# Mutating a nanobody against a beta-L-arabinofuranosidase domain-containing protein

Target, from Actinomycetes: MVATLRVPSWAAGAAVVDRDGHRKAGPGSFSMRRRFSVGEEIHLDLPVAPRWTAADPRIDAVRGCVAVERGPLVLCVESTDIPGGPHVDHVRVDPDRPLRDDGAVTASGVLVEHTDAAWPYGQAGQRDRAGAPVRIPLVPYHSWAARGPSTMRVWLPTV

Starting nanobody, numbered sequentially: QVQLQESGGGLVQAGGSLRLSCAASGRTARNLPIGWFRQAPGKEREFVTAILGGYGYTNYADSVKGRFTISRDNAKNTAYLQMNSLKPEDTAVYYCAGGVVLPYRKPSDYEYWGQGTQVTVSS

Computed backbone of the complex, before any changes:
Amino acid sequence: MVATLRVPSWAAGAAVVDRDGHRKAGPGSFSMRRRFSVGEEIHLDLPVAPRWTAADPRIDAVRGCVAVERGPLVLCVESTDIPGGPHVDHVRVDPDRPLRDDGAVTASGVLVEHTDAAWPYGQAGQRDRAGAPVRIPLVPYHSWAARGPSTMRVWLPTV
Amino acid sequence: QVQLQESGGGLVQAGGSLRLSCAASGRTARNLPIGWFRQAPGKEREFVTAILGGYGYTNYADSVKGRFTISRDNAKNTAYLQMNSLKPEDTAVYYCAGGVVLPYRKPSDYEYWGQGTQVTVSS
């Protein structure tokens, strides 16, 4: 009998766990040919920890930005989490600090204190150095506006 | 790693003023966002105000807006809460907090807490 498991393309480091142990399974199809007992369980362990995704350097609109993904989900900063004046464009994240997943995904970063709606060429780095340190919650972008009208940002400038 | 110490509490008549201080010490006290919360007897700790940087993205609870002002002195790593036009319902233990996770309006959004300072407003 053959059992076939699909390993998603995002799941590098996946493993199959059964009565014979723990086996590495790369993206694509993983097939097993053997006798299976009635009620036997086969588990596919997928790495669903949050991860940083780098921008393609050929795309100017996201140059110098990173995104955060969790399994198949793309995450965003939503303005609902930044009340009282700051805008999603005021967020800078630090990809050298680990993402935390403690019921909610958060990134370490800063809120910059100057409006950069007219983000002038060459000025952003100067403003970023004075930012207030915060942790920034991230939500799946498909949940955007589920908590009411809001703005969001997927590609986040770095500190 | 950051320690917070409140001061300035006391007894004041309704309509009076007090200024609370929150002194931050430790390696990462510089430019630390600071929130103020208060807890009246038998009630949950509630948000009062926060300042998120040196020039101050500031936010106030509706119940104190126009009466309270948050500010900071970065040279001293100290945040101040100026409380004017005090009312008996402002009576509470006031706590400062730091180490913020956005959206900063809940006690669970803060990592470090002071021990609290009592403010009592008499009629």

All structures and binding outcomes here were computed, not measured.

## p.Tyr104Gly

Tyr104 in the binder's CDR3 packed on target Pro83 and hydrogen-bonded to its backbone. Glycine was expected to raise affinity, and this variant became the template. Gly104 made no steady contact, while binder Tyr57 gained target Leu111 and binder Leu102 lost target Pro137. These contacts do not readily explain the gain.

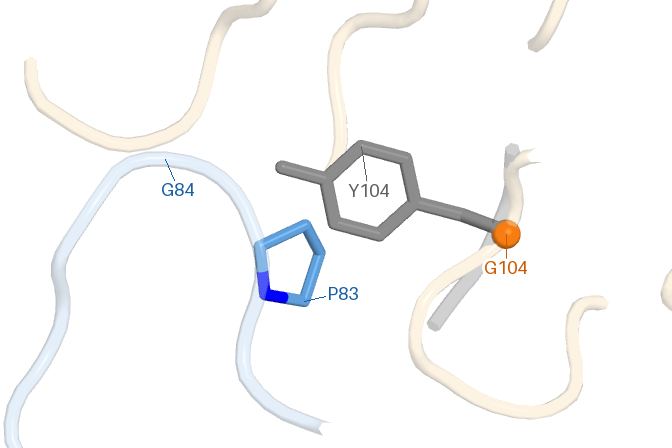
p.Tyr104Gly by target Pro83 and Gly84, with the old side chain gray, the new orange and target residues blue. Each close-up shows one of several predicted models, with close polar atoms joined by dashes; only those that persist from model to model count as bonds in the text.

## p.Tyr55His

In the template, CDR2 Tyr55 packed on and hydrogen-bonded to target Arg127. The histidine variant was likely on par, so the template stayed. His55 packed on target Glu113 and made a backbone hydrogen bond to it, perhaps an even trade.

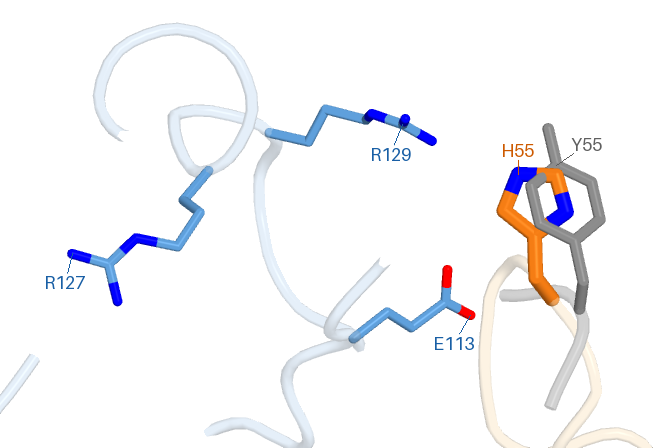
p.Tyr55His with target Glu113, Arg127 and Arg129.

## p.Tyr57Lys

CDR2 Tyr57 packed on target Leu111 and Glu113 and hydrogen-bonded to His90 and the Val112 backbone. The prediction for lysine was neutral, and it was not kept. Lys57 packed only on target Gly84, suggesting that the tyrosine's contacts were dispensable.

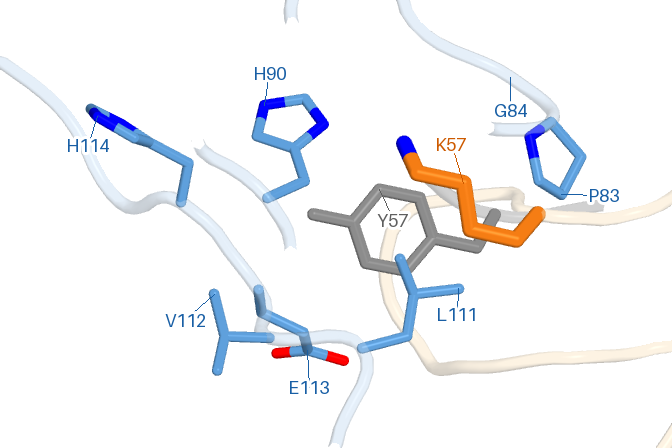
p.Tyr57Lys with target Gly84, His90 and Leu111 to His114.

## p.Leu52Tyr/p.Leu102Trp

CDR2 Leu52 packed on target Pro83. CDR3 Leu102 packed on target Pro83, Leu111 and Val134 and paired backbones with Arg135. The mutations were expected to lower affinity sharply and were dropped. No reliable pose emerged; either larger ring may have crowded this hydrophobic patch.

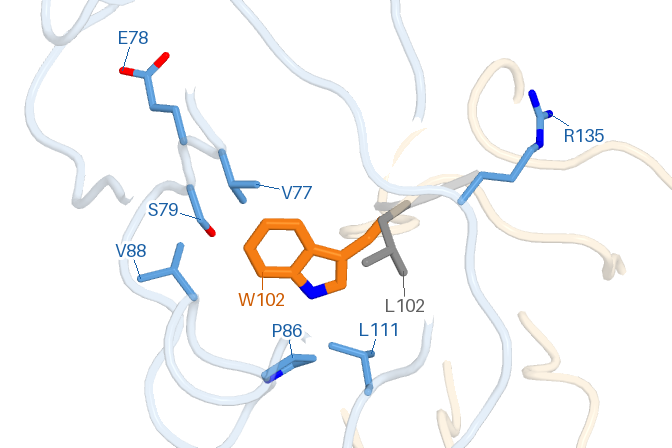
p.Leu102Trp with target residues including Leu111 and Arg135.

## p.Arg30Lys/p.Leu52Ser

CDR1 Arg30 grazed target Pro133, and Leu52 lay against target Pro83. This variant was likely a far poorer binder than the template. Lys30 still grazed Pro133, Ser52 hydrogen-bonded to target Glu113, and binder Tyr57 lost target Leu111 and Val112. Lost hydrophobic packing is a plausible cause, though neither mutation was tested alone.

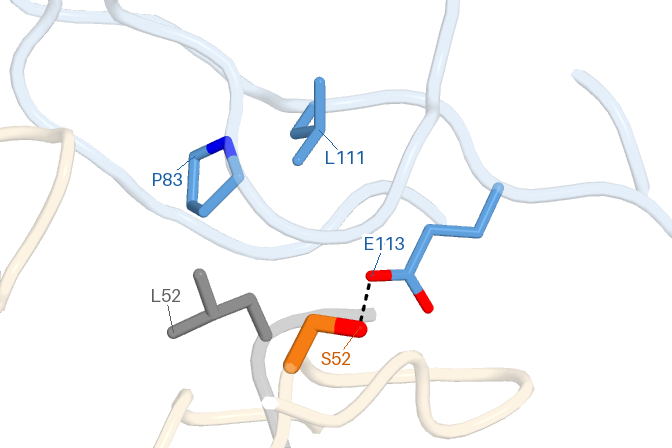
p.Leu52Ser with target Pro83, Leu111 and Glu113.

## p.Pro103Asn

CDR3 Pro103 rested on target Asp81. The computed verdict on asparagine was strongly unfavorable, and no dependable pose was found. Proline restricts the backbone, so it may have held neighboring Leu102 in position.

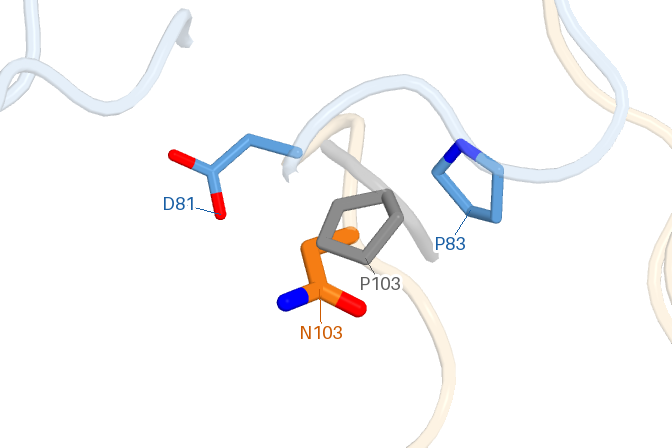
p.Pro103Asn with target Asp81 and Pro83.

## p.Tyr57Phe/p.Val100Gly

Tyr57 hydrogen-bonded to target His90 and Val112, while CDR3 Val100 packed on target Val134 and paired backbones with Arg135. The mutations were expected to lower affinity and were not kept.

Phe57, lacking the hydroxyl, only packed, against target Pro86, His90 and Leu111 to Glu113. Binder Asn31 and Asn59 gained target Ala132 and Pro83, respectively. Gly100 kept the backbone bond but lost Val134. Since position 57 had tolerated lysine, a CDR3 loosened by glycine is the likelier, unproven cause.

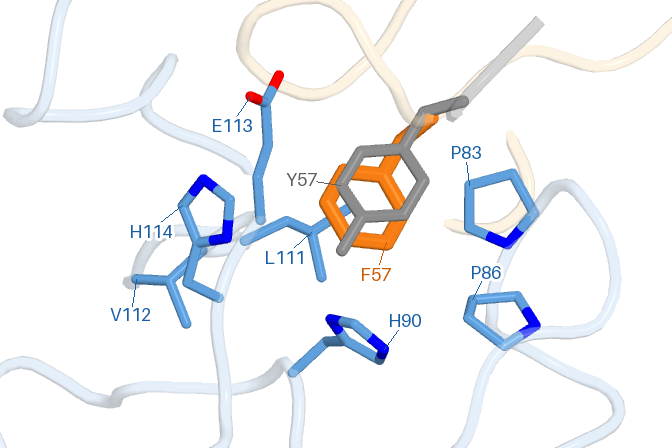
p.Tyr57Phe with target Pro86, His90 and Leu111 to His114.

## p.Pro33Phe

CDR1 Pro33 packed on target Ala132 and Pro133. Phenylalanine likely made a much poorer binder than the template, with no credible pose. A compact, rigid residue probably suits this close approach to the target.

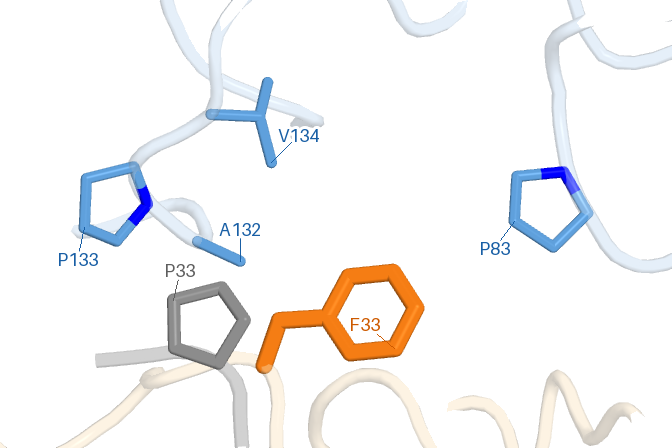
p.Pro33Phe with target Pro83 and Ala132 to Val134.

## p.Val100Tyr/p.Pro103Leu

Val100 lay along target Val134 and Arg135, and Pro103 against target Asp81. The prediction was strongly unfavorable, and the binder could not be placed reliably. Losing the proline might have sufficed, leaving the tyrosine's effect unknown.

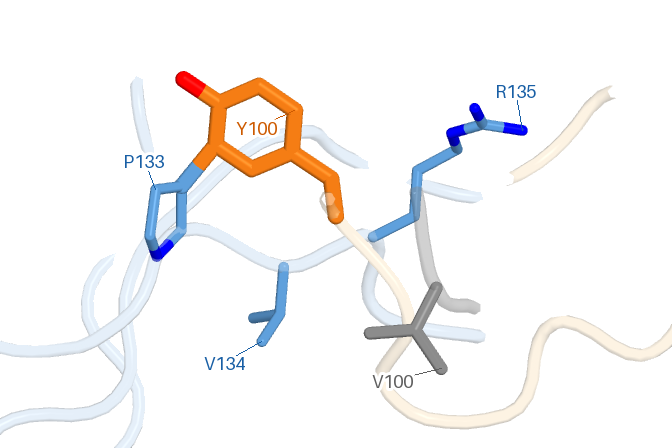
p.Val100Tyr with target Pro133, Val134 and Arg135.

## p.Tyr57Asn

Tyr57 bridged target His90 and Leu111 to Glu113. Asparagine was expected to leave affinity about intact, and the template stayed. Asn57 only brushed target Pro83, Gly84 and Leu111, again suggesting that the ring contributed little.

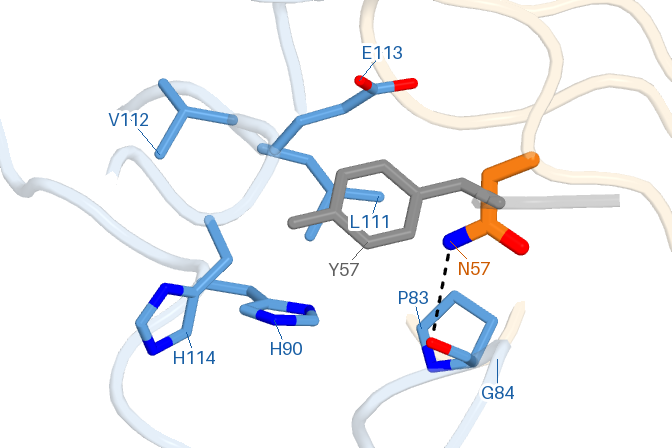
p.Tyr57Asn with target Pro83, Gly84, His90 and Leu111.

## p.Pro33Tyr/p.Pro103Lys

Pro33 met target Ala132 and Pro133, and Pro103 met target Asp81. The variant likely bound far more poorly than the template and had no trustworthy pose. Any attraction between lysine and Asp81 apparently could not offset replacing both prolines.

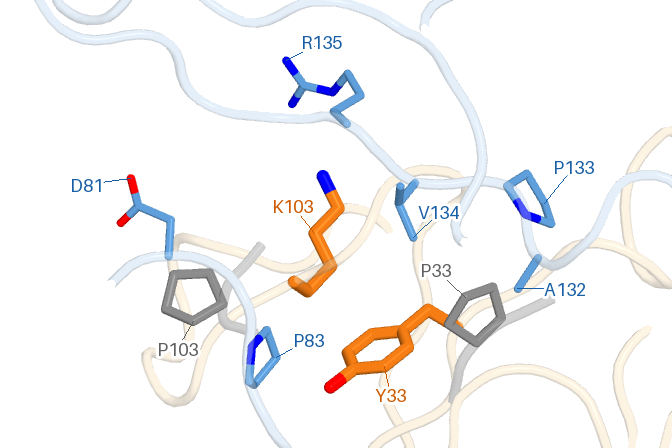
p.Pro33Tyr/p.Pro103Lys laid onto the template's pose, with target Asp81, Ala132 and Pro133.

## p.Tyr55His/p.Leu102Phe

Tyr55 contacted target Arg127, and Leu102 sat among target Pro83, Leu111 and Val134. The computed verdict was strongly unfavorable, with no convincing pose. Because His55 alone had been neutral, Phe102 was the probable cause. Its flat ring may not fit where branched leucine did.

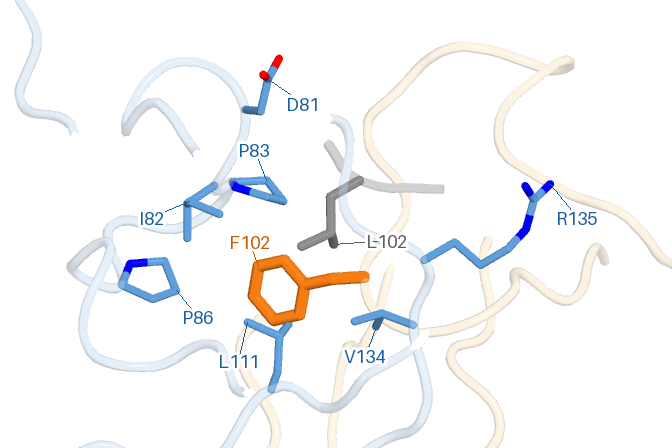
p.Leu102Phe laid onto the template's pose, with target Pro83, Leu111 and Val134.

## p.Gly54Ser/p.Tyr57Val

CDR2 Gly54 grazed target Glu113, and Tyr57 contacted target His90 and Leu111 to Glu113. The pair was expected to leave affinity largely unchanged and was not adopted. Ser54 made a backbone hydrogen bond to Glu113, while Val57 had no steady contact. Binder Asn31, Leu52 and Tyr55 gained packing on target Ala132, Leu111 and Glu113, respectively, perhaps compensating.

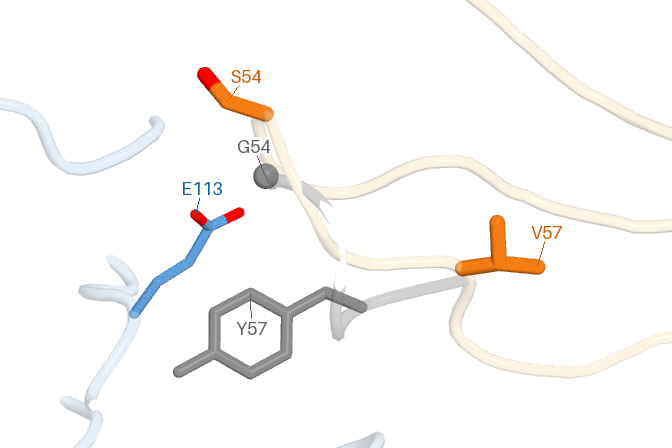
p.Gly54Ser/p.Tyr57Val by target Glu113, with the old binder laid onto the new pose.

## p.Leu32Phe

CDR1 Leu32 lightly touched target Pro133. The phenylalanine variant was likely on par with the template, which stayed. Phe32 made no lasting contact, so this position probably lay outside the interface's core.

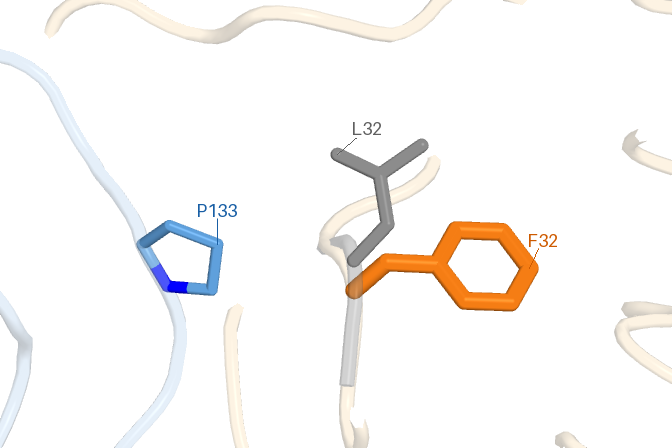
p.Leu32Phe with target Pro133.

## p.Pro33Asp/p.Leu102Glu

Pro33 packed on target Ala132 and Pro133, and Leu102 on target Pro83, Leu111 and Val134. The prediction was strongly unfavorable, and no reliable pose emerged. Burying a carboxylate against nonpolar residues is costly, so either mutation could have been responsible.

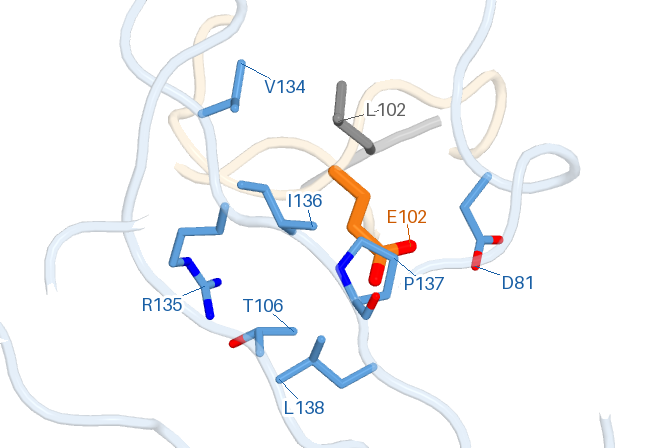
p.Leu102Glu laid onto the template's pose, with target Asp81 and Val134 to Leu138.

## p.Tyr55Trp/p.Pro103Lys

Tyr55 leaned on target Arg127, and Pro103 on target Asp81. The mutations were expected to lower affinity greatly, and the pose was unresolved. This matched every other loss of Pro103, so tryptophan could not be judged separately.

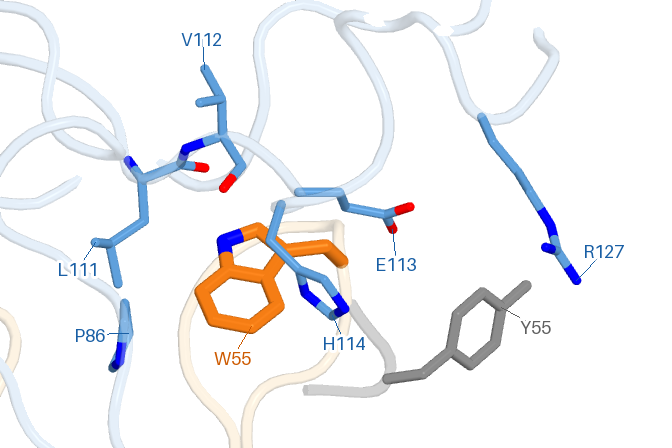
p.Tyr55Trp laid onto the template's pose, with target Glu113, His114 and Arg127.

## p.Gly53Met/p.Val100Met

CDR2 Gly53 grazed target Ala132, while Val100 packed on target Val134 and paired backbones with Arg135. This variant was likely a better binder and became the template.

Met53 made no steady contact, and Met100 kept only the backbone bond. The pose shifted: binder Tyr55 now packed on target His90 and Leu111 and hydrogen-bonded to the Pro83 backbone. Binder Leu52 left Pro83, and binder Tyr57 left His90 and Leu111. The predicted gain may have come from this reseating, and neither methionine can be credited alone.

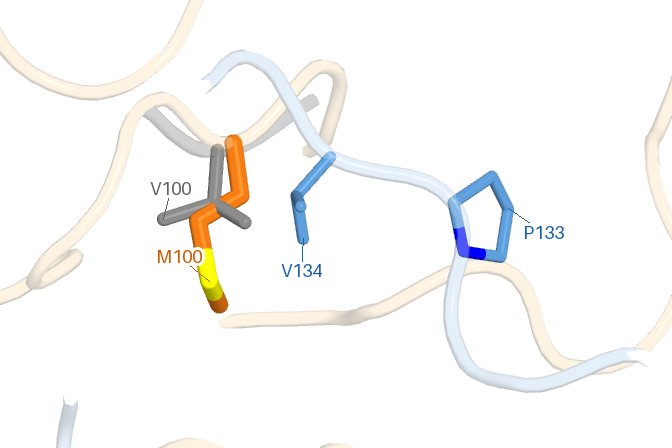
p.Val100Met with target Pro133 and Val134.

## The resulting design

The best design carried p.Gly53Met/p.Val100Met/p.Tyr104Gly and was predicted to bind far better than the start, with a confidently modelled interface.

Final nanobody: QVQLQESGGGLVQAGGSLRLSCAASGRTARNLPIGWFRQAPGKEREFVTAILMGYGYTNYADSVKGRFTISRDNAKNTAYLQMNSLKPEDTAVYYCAGGMVLPGRKPSDYEYWGQGTQVTVSS

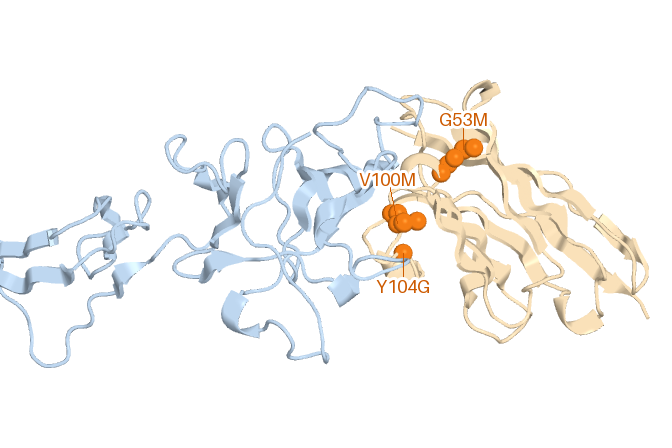
The final complex, with the target pale blue, the binder pale orange and mutated side chains as orange spheres.

## What the predictions favor

The predictions favor a CDR3 whose backbone pairs with target Arg135 at binder positions 100 and 102, with a medium-sized aliphatic leucine at 102 against target Pro83, Leu111 and Val134. They also favor rigid prolines at binder positions 33 and 103, against target Pro133 and Asp81.

In the final model, binder Tyr55 covered target Pro83, His90, Leu111 and Val112, and binder Leu52 packed on target Ala132. Binder Arg30 and Glu111 formed salt bridges with target Asp128 and Arg100, respectively, though their value was never isolated. Binder positions 32 and 57 appeared permissive before the pose shifted, and glycine was preferred to tyrosine at 104.

The predictions argue against replacing either proline and against aromatics at 102. Charge at 102, glycine at 100 and replacing Leu52 also look risky, though each was tried only alongside another mutation.